# Side-chain replacements in a minibinder against a DUF305 protein

The target is a DUF305 domain-containing protein from Oricola cellulosilytica.

Target sequence: MMSGMASMMTGGGNMDMMGGNAGGMEAMAGSMPRPKGDQGPSSMAFSAANADMHRAMDFVYSGDADVDFARAMIAHHEGAIAMAKIALEHGADPEILELAANVVSAQGQEVEFMKAWLAKNGQ

Starting minibinder sequence: SEIERLMKKAEELVDKLKGYPRFELMLIAITRKVKRMIANGKSDEEIIAFLRKQVAYLKKKYEEAKAAAQ

Backbone model:
């Protein structure tokens, strides 16, 4: 419920172990923001995928542009793939279905390349 | 049934496009949607309209792919 949301969602006392969980605690307060418009199943799915992608892209850059590009683009592509799967599940227009299917296939290959590159380069 | 005929036609067109992995993924999505529409009690007319749109599009993509191979 929106009433009282501002103060009750600030959560207290996060610890280092809660770093992964602290994201969960503050994310619980805002992790599933309601979409401004439609709130049906596809709109809720797109909103969640968007939030997940932005969380995954929000990391500390190393300063090595090759490494940082690969890490950022994995997060970006995984978000795009998630959205494409939502379109495949909920969409009906064949132009959009073909586009979404191509995003899954082509960007999936790029994700595998970048993961392998990172592993090969000690990341 | 007309639904079965249209599904078989979509499968045939995707088989002719099997050099392009995106169309196999698209066929999987189409098949799953038809199954959901049936499970959700959608009318035959609505399912047929959806499938006719998909089949017409796949025919277009096949003709484009065939022309490009000329």
């Amino acid at each position: 419920m929106m009433s009282g949301m501002a103060s009750m969602m600030t959560g207290g006392g996060n610890m280092d172990m809660m770093g992964g969980n602290a994201g969960g605690m503050e994310a619980m307060a805002g992790s599933m923001p309601r979409p401004k418009g439609d709130q049906g199943p596809s709109s809720m799915a797109f909103s969640a995928a968007n939030a997940d992608m932005h969380r995954a892209m929000d990391f500390v850059y190393s300063g090595d542009a090759d490494v940082d590009f690969a890490r950022a683009m994995i997060a970006h592509h995984e978000g795009a793939i998630a959205m494409a799967k939502i379109a495949l599940e909920h969409g009906a227009d064949p132009e959009i279905l073909e586009l979404a299917a191509n995003v899954v296939s082509a960007q999936g290959q790029e994700v595998e390349f970048m993961k392998a590159w990172l592993a090969k380069n000690g990341q | 049934s007309e639904i079965e005929r249209l599904m078989k036609k979509a499968e045939e067109l995707v088989d002719k496009l099997k050099g392009y992995p995106r169309f196999e993924l698209m066929l999987i999505a189409i098949t799953r949607k038809v199954k959901r529409m049936i499970a959700n009690g959608k009318s035959d007319e609505e399912i047929i309209a959806f499938l006719r749109k998909q089949v017409a599009y796949l025919k277009k993509k096949y003709e484009e792919a065939k022309a490009a191979a000329q």

All structures and binding effects described here are computed, and only experiments could confirm them.

## L25→N

The L25→N mutant is disfavored by the calculation. Leucine 25, on the binder's second helix, lies against V104 and S105 of a target helix, whereas the asparagine mutant has no reliable docked structure. A shorter, polar side chain is probably a poor cover for the valine.

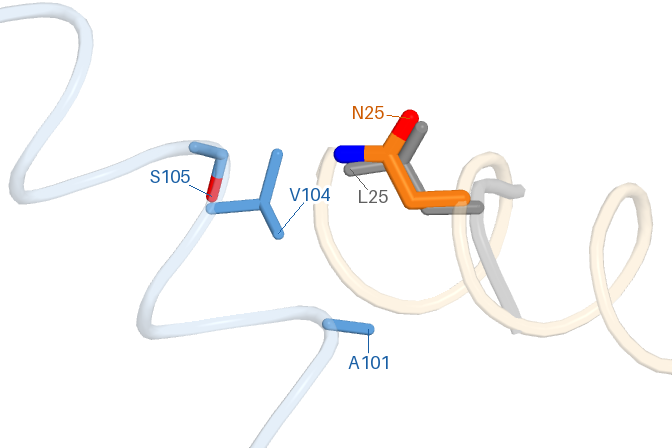
L25→N beside target A101, V104 and S105, with the old side chain gray, the new one orange and target residues blue. Each close-up shows one of several predicted models, with close polar atoms joined by dashes; the text goes by what most predictions agree on, which may be fewer bonds.

## F50→W/Y57→H

The calculation favors F50→W/Y57→H, and this mutant becomes the parent sequence. Both positions are on the binder's third helix. Tryptophan keeps phenylalanine's contact with target loop residue A92 and adds a hydrogen bond to its backbone. Histidine, like tyrosine, touches target P94 and E95 and hydrogen-bonds to E98, though it no longer packs against E98. Binder K53 loses its salt bridge to target D93 and most of its contact with P94. The new backbone bond may help, but the two replacements cannot be credited separately.

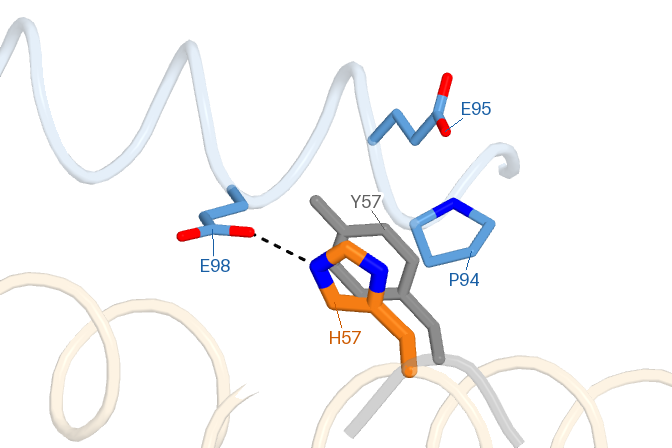
Y57→H with target P94, E95 and E98.

## H57→M

H57→M is strongly disfavored, and the mutant cannot be placed on the target with confidence. Histidine and the earlier tyrosine both offer a ring to target P94 and E95 and a hydrogen bond to E98. Methionine has neither ring nor donor, which plausibly explains the loss.

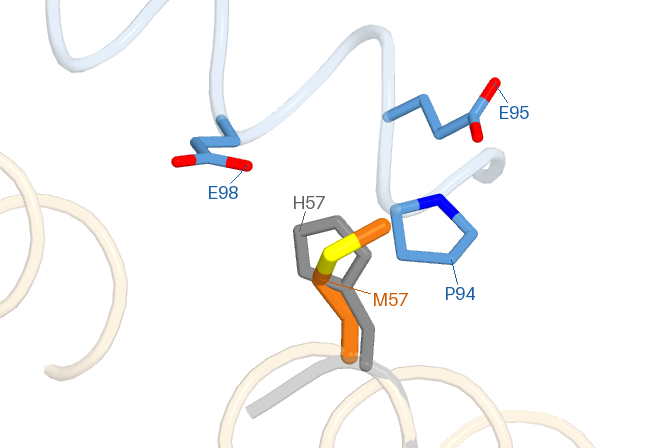
H57→M with target P94, E95 and E98.

## L25→Y

Tyrosine in place of L25 is disfavored. In the present parent sequence, leucine touches target A101, V104 and S105, and tyrosine reaches the same residues. The contacts therefore leave the result unexplained, although a flat ring may fit this surface less well.

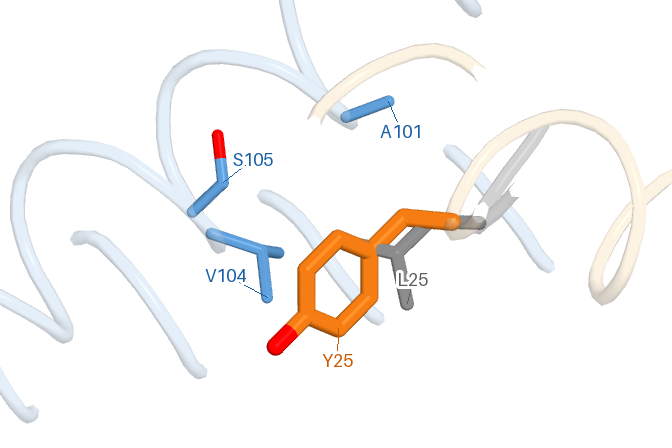
L25→Y with target A101, V104 and S105.

## R22→Y/A29→I

The calculation strongly disfavors R22→Y/A29→I and yields no dependable complex. On the binder's second helix, R22 runs along target E98, A101 and N102 and forms a salt bridge with E98, while A29 sits against target L88. Tyrosine removes the charge and isoleucine may crowd the leucine, so either could be responsible.

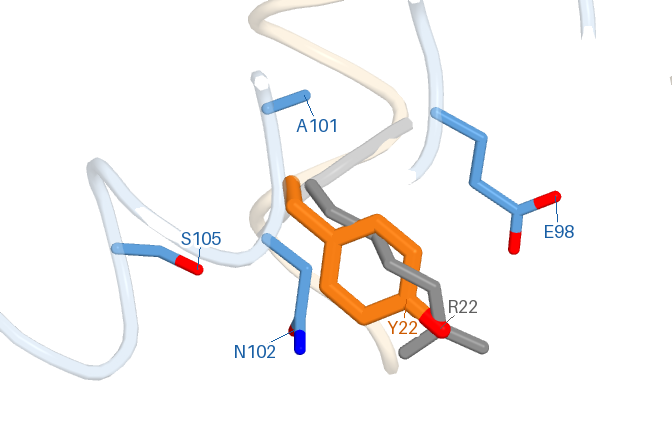
R22→Y, laid onto the parent sequence's pose, with target E98, A101, N102 and S105.

## K53→Q

With K53→Q, the calculation is essentially indifferent, and the parent sequence keeps its lysine. Both side chains only graze target P94. The salt bridge to target D93 is already gone, so the charge presumably has little left to contribute.

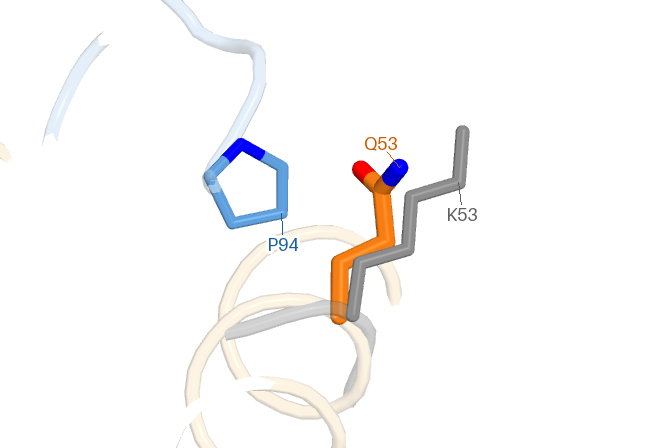
K53→Q with target P94.

## Q54→E

Q54→E is heavily disfavored, leaving the binding mode uncertain. Glutamine 54, on the binder's third helix, rests against target P94 and hydrogen-bonds to the backbone of A92. Glutamate has nearly the same shape but brings a negative charge close to target D93, and repulsion or the cost of burying that charge is a likely cause.

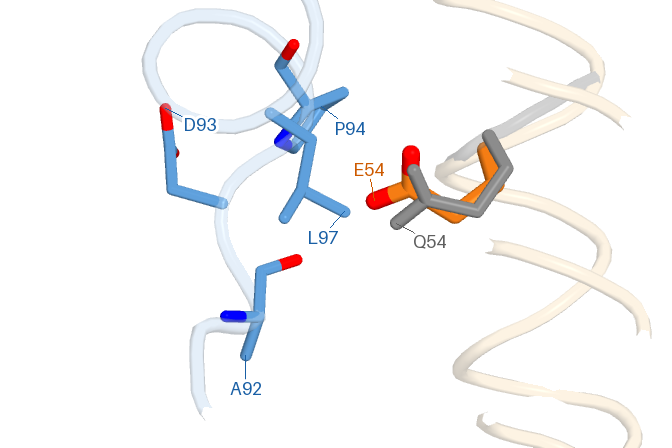
Q54→E, laid onto the parent sequence's pose, with target A92, D93, P94 and L97.

## L25→Q

The calculation disfavors L25→Q. Glutamine still reaches target A101 and V104 but loses leucine's contact with S105. As with asparagine, the likely problem is a polar amide set against a largely nonpolar patch.

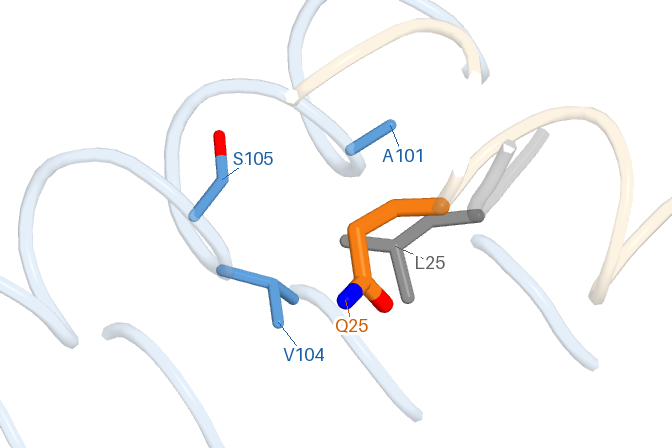
L25→Q with target A101, V104 and S105.

## R22→I/K61→N

The R22→I/K61→N mutant is strongly disfavored, and no trustworthy arrangement of the two chains emerges. In the parent sequence, R22 and K61 reach from different binder helices to form salt bridges with target E98. Removing both charges probably deprives this glutamate of important partners, though the share of each replacement is unknown.

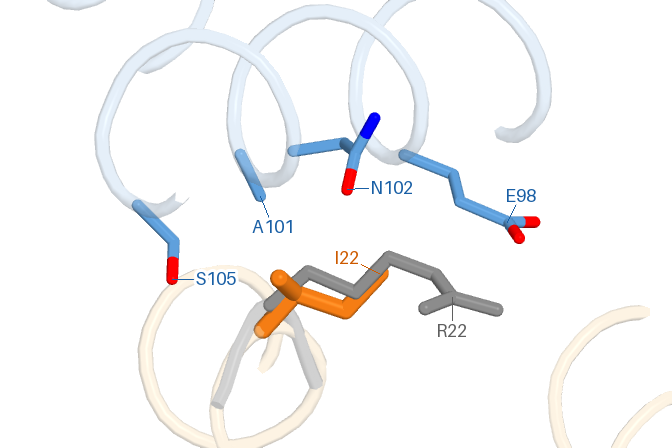
R22→I with target E98, A101, N102 and S105.

## R22→F

R22→F is disfavored by the calculation. Phenylalanine preserves the contacts with target A101 and N102, but both the packing and the salt bridge with E98 disappear. This single replacement suggests that covering the helix is not enough, and that arginine's reach and charge matter.

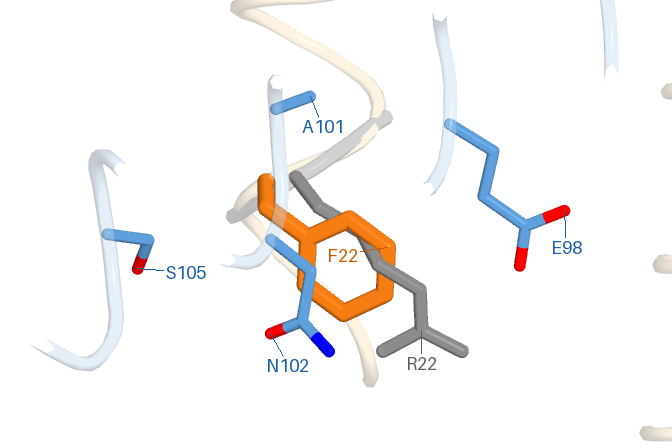
R22→F with target E98, A101, N102 and S105.

## M26→Q

Replacing M26 with glutamine is disfavored. Methionine extends from the binder's second helix across target P94, L97 and E98. Glutamine retains L97 and E98 and exchanges the packing against P94 for a hydrogen bond to its backbone, while binder H57 gains contact with E98. These gains apparently do not repay the lost nonpolar contact with the proline.

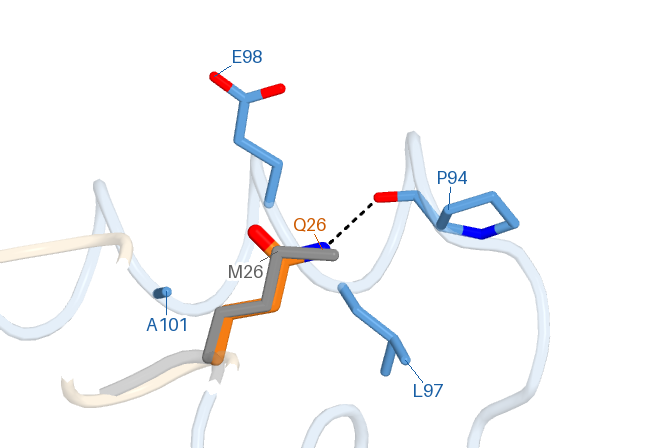
M26→Q with target P94, L97, E98 and A101.

## Q54→I

Q54→I is favored by the calculation and carries forward into the parent sequence. Isoleucine gives up the hydrogen bond to the target's A92 backbone but stays against P94, and binder K33 now packs against A92. That bond is evidently dispensable, so its loss is unlikely to explain the glutamate result alone. A nonpolar side chain seems to suit the proline's surroundings better than a polar or acidic one.

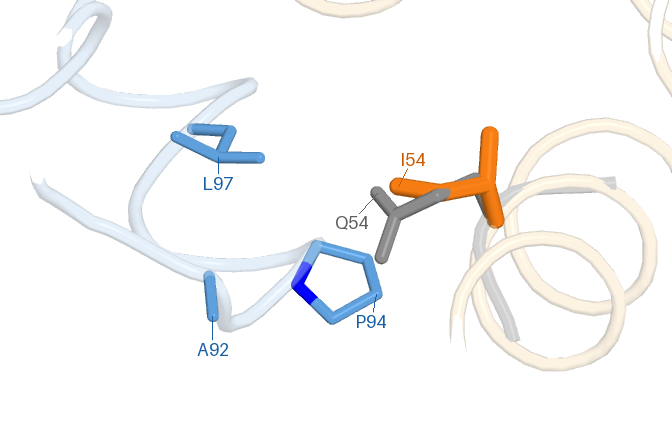
Q54→I with target A92, P94 and L97.

## M26→L

The calculation disfavors M26→L. Leucine holds on to target L97 and E98 but loses P94. Since it is also hydrophobic, the difference probably lies in methionine's longer, unbranched chain, which can stretch to the proline.

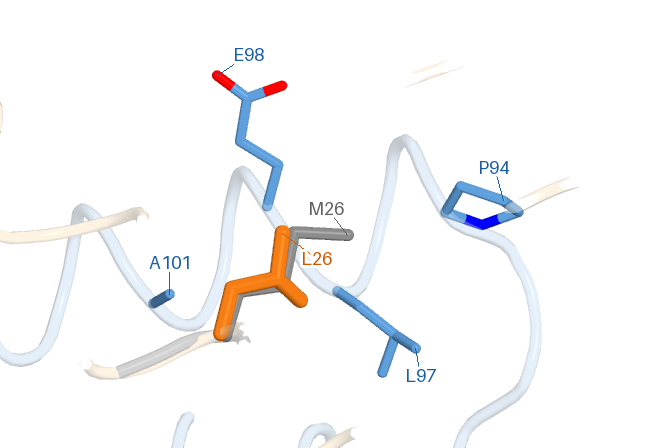
M26→L with target P94, L97, E98 and A101.

## L25→V/K61→L

L25→V/K61→L is disfavored by a wide margin. Leucine 25 now touches target V104 and S105, while the shorter valine contacts A101 and V104. Leucine at 61 still lies against target E98 but cannot form lysine's salt bridge. Binder R22 also loses its packing against E98, and M26 its contact with P94. The center of the interface appears to loosen, but neither replacement can be singled out.

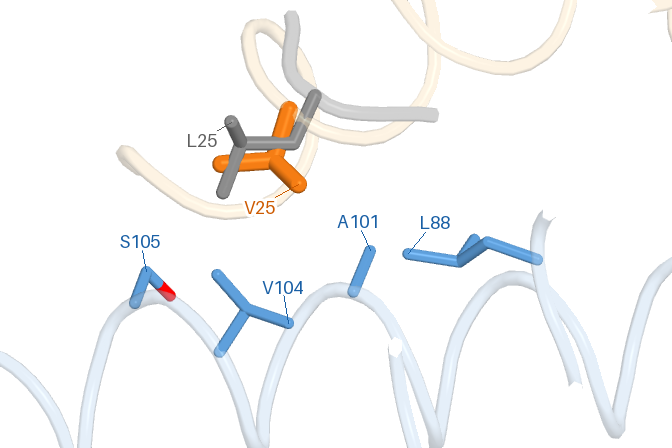
L25→V with target L88, A101, V104 and S105.

## L25→I

The calculation favors L25→I, which gives the new parent sequence. Isoleucine keeps leucine's contacts with target V104 and S105 and adds A101, and binder H57 picks up packing against E98. Tyrosine reached the same patch without benefit, so the advantage probably comes from how closely this branched aliphatic shape fits.

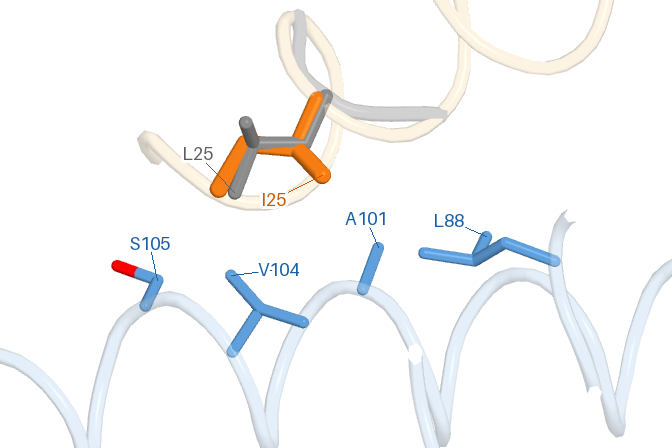
L25→I with target L88, A101, V104 and S105.

## M26→V

Valine at position 26 is disfavored. In this parent sequence, M26 lies against target P94 and E98, whereas valine only brushes L97, E98 and A101. Binder H57 also loses its packing against E98. Like glutamine and leucine, valine fails to pack against the proline, which points to a need for both length and nonpolar character.

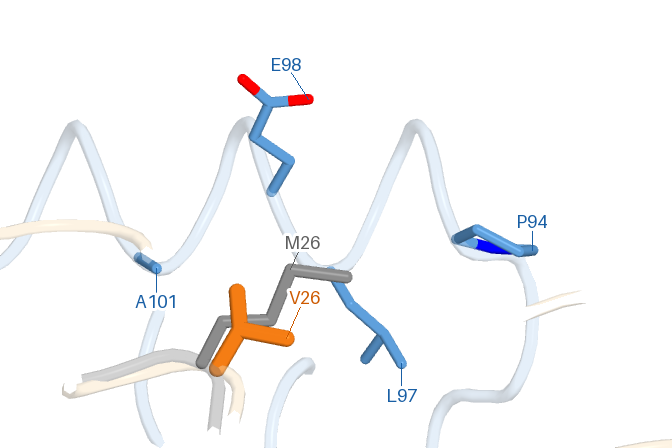
M26→V with target P94, L97, E98 and A101.

## I25→L/R36→K

I25→L/R36→K is disfavored by the calculation. Restoring leucine drops the contact with target A101. On the binder's second helix, R36 hydrogen-bonds to the backbone of target E89, whereas lysine forms a salt bridge with that residue. Reversing the favored isoleucine replacement could account for the result, so the lysine's own effect remains unclear.

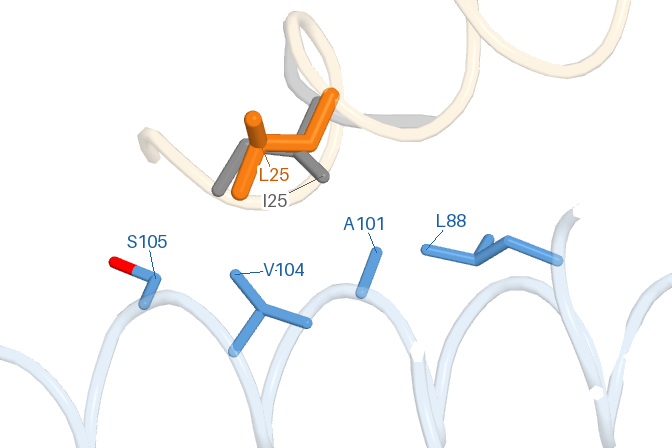
I25→L with target L88, A101, V104 and S105.

## The design with L25→I/F50→W/Q54→I/Y57→H

The best design carries L25→I/F50→W/Q54→I/Y57→H. The calculation strongly favors it over the starting sequence and models its interface with confidence.

Final minibinder sequence: SEIERLMKKAEELVDKLKGYPRFEIMLIAITRKVKRMIANGKSDEEIIAWLRKIVAHLKKKYEEAKAAAQ

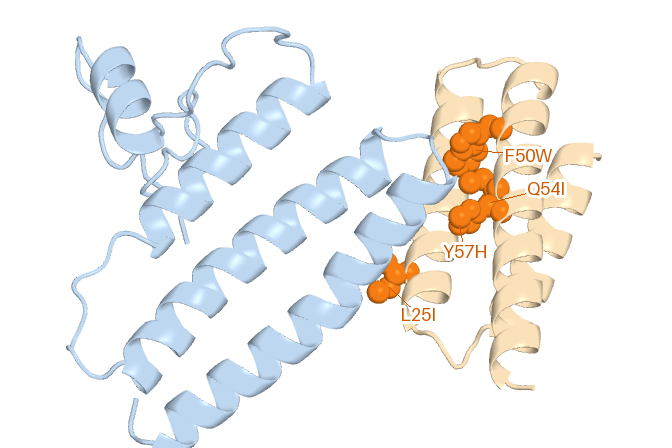
The whole final complex, with the target pale blue, the binder pale orange and the side chains that differ from the start as orange spheres.

## What this target wants from a binder

The predictions favor surrounding target E98 with positive charges and hydrogen-bond donors. Binder R22 and K61 supply salt bridges, H57 supplies a hydrogen bond and a ring against P94 and E95, and F23 adds packing. Every mutant that removes one of these polar interactions is disfavored, although K61 is only ever changed alongside another residue.

Nearby, the predictions favor nonpolar side chains of particular shapes: a long, flexible methionine at 26 and an isoleucine at 54 against target P94, and an isoleucine at 25 across target A101, V104 and S105.

Along the target's E89 to A92 stretch, binder R36, K33 and W50 make hydrogen bonds to the backbone, and the small A29 sits against target L88. The individual value of these residues is not established. Binder position 53 tolerates either lysine or glutamine.

The replacements to avoid, by these predictions, are an acid at 54, amides or tyrosine at 25, shorter branched or polar residues at 26, and any that strip E98 of its partners. An extra hydrogen bond is not expected to help if it costs well-fitted nonpolar packing.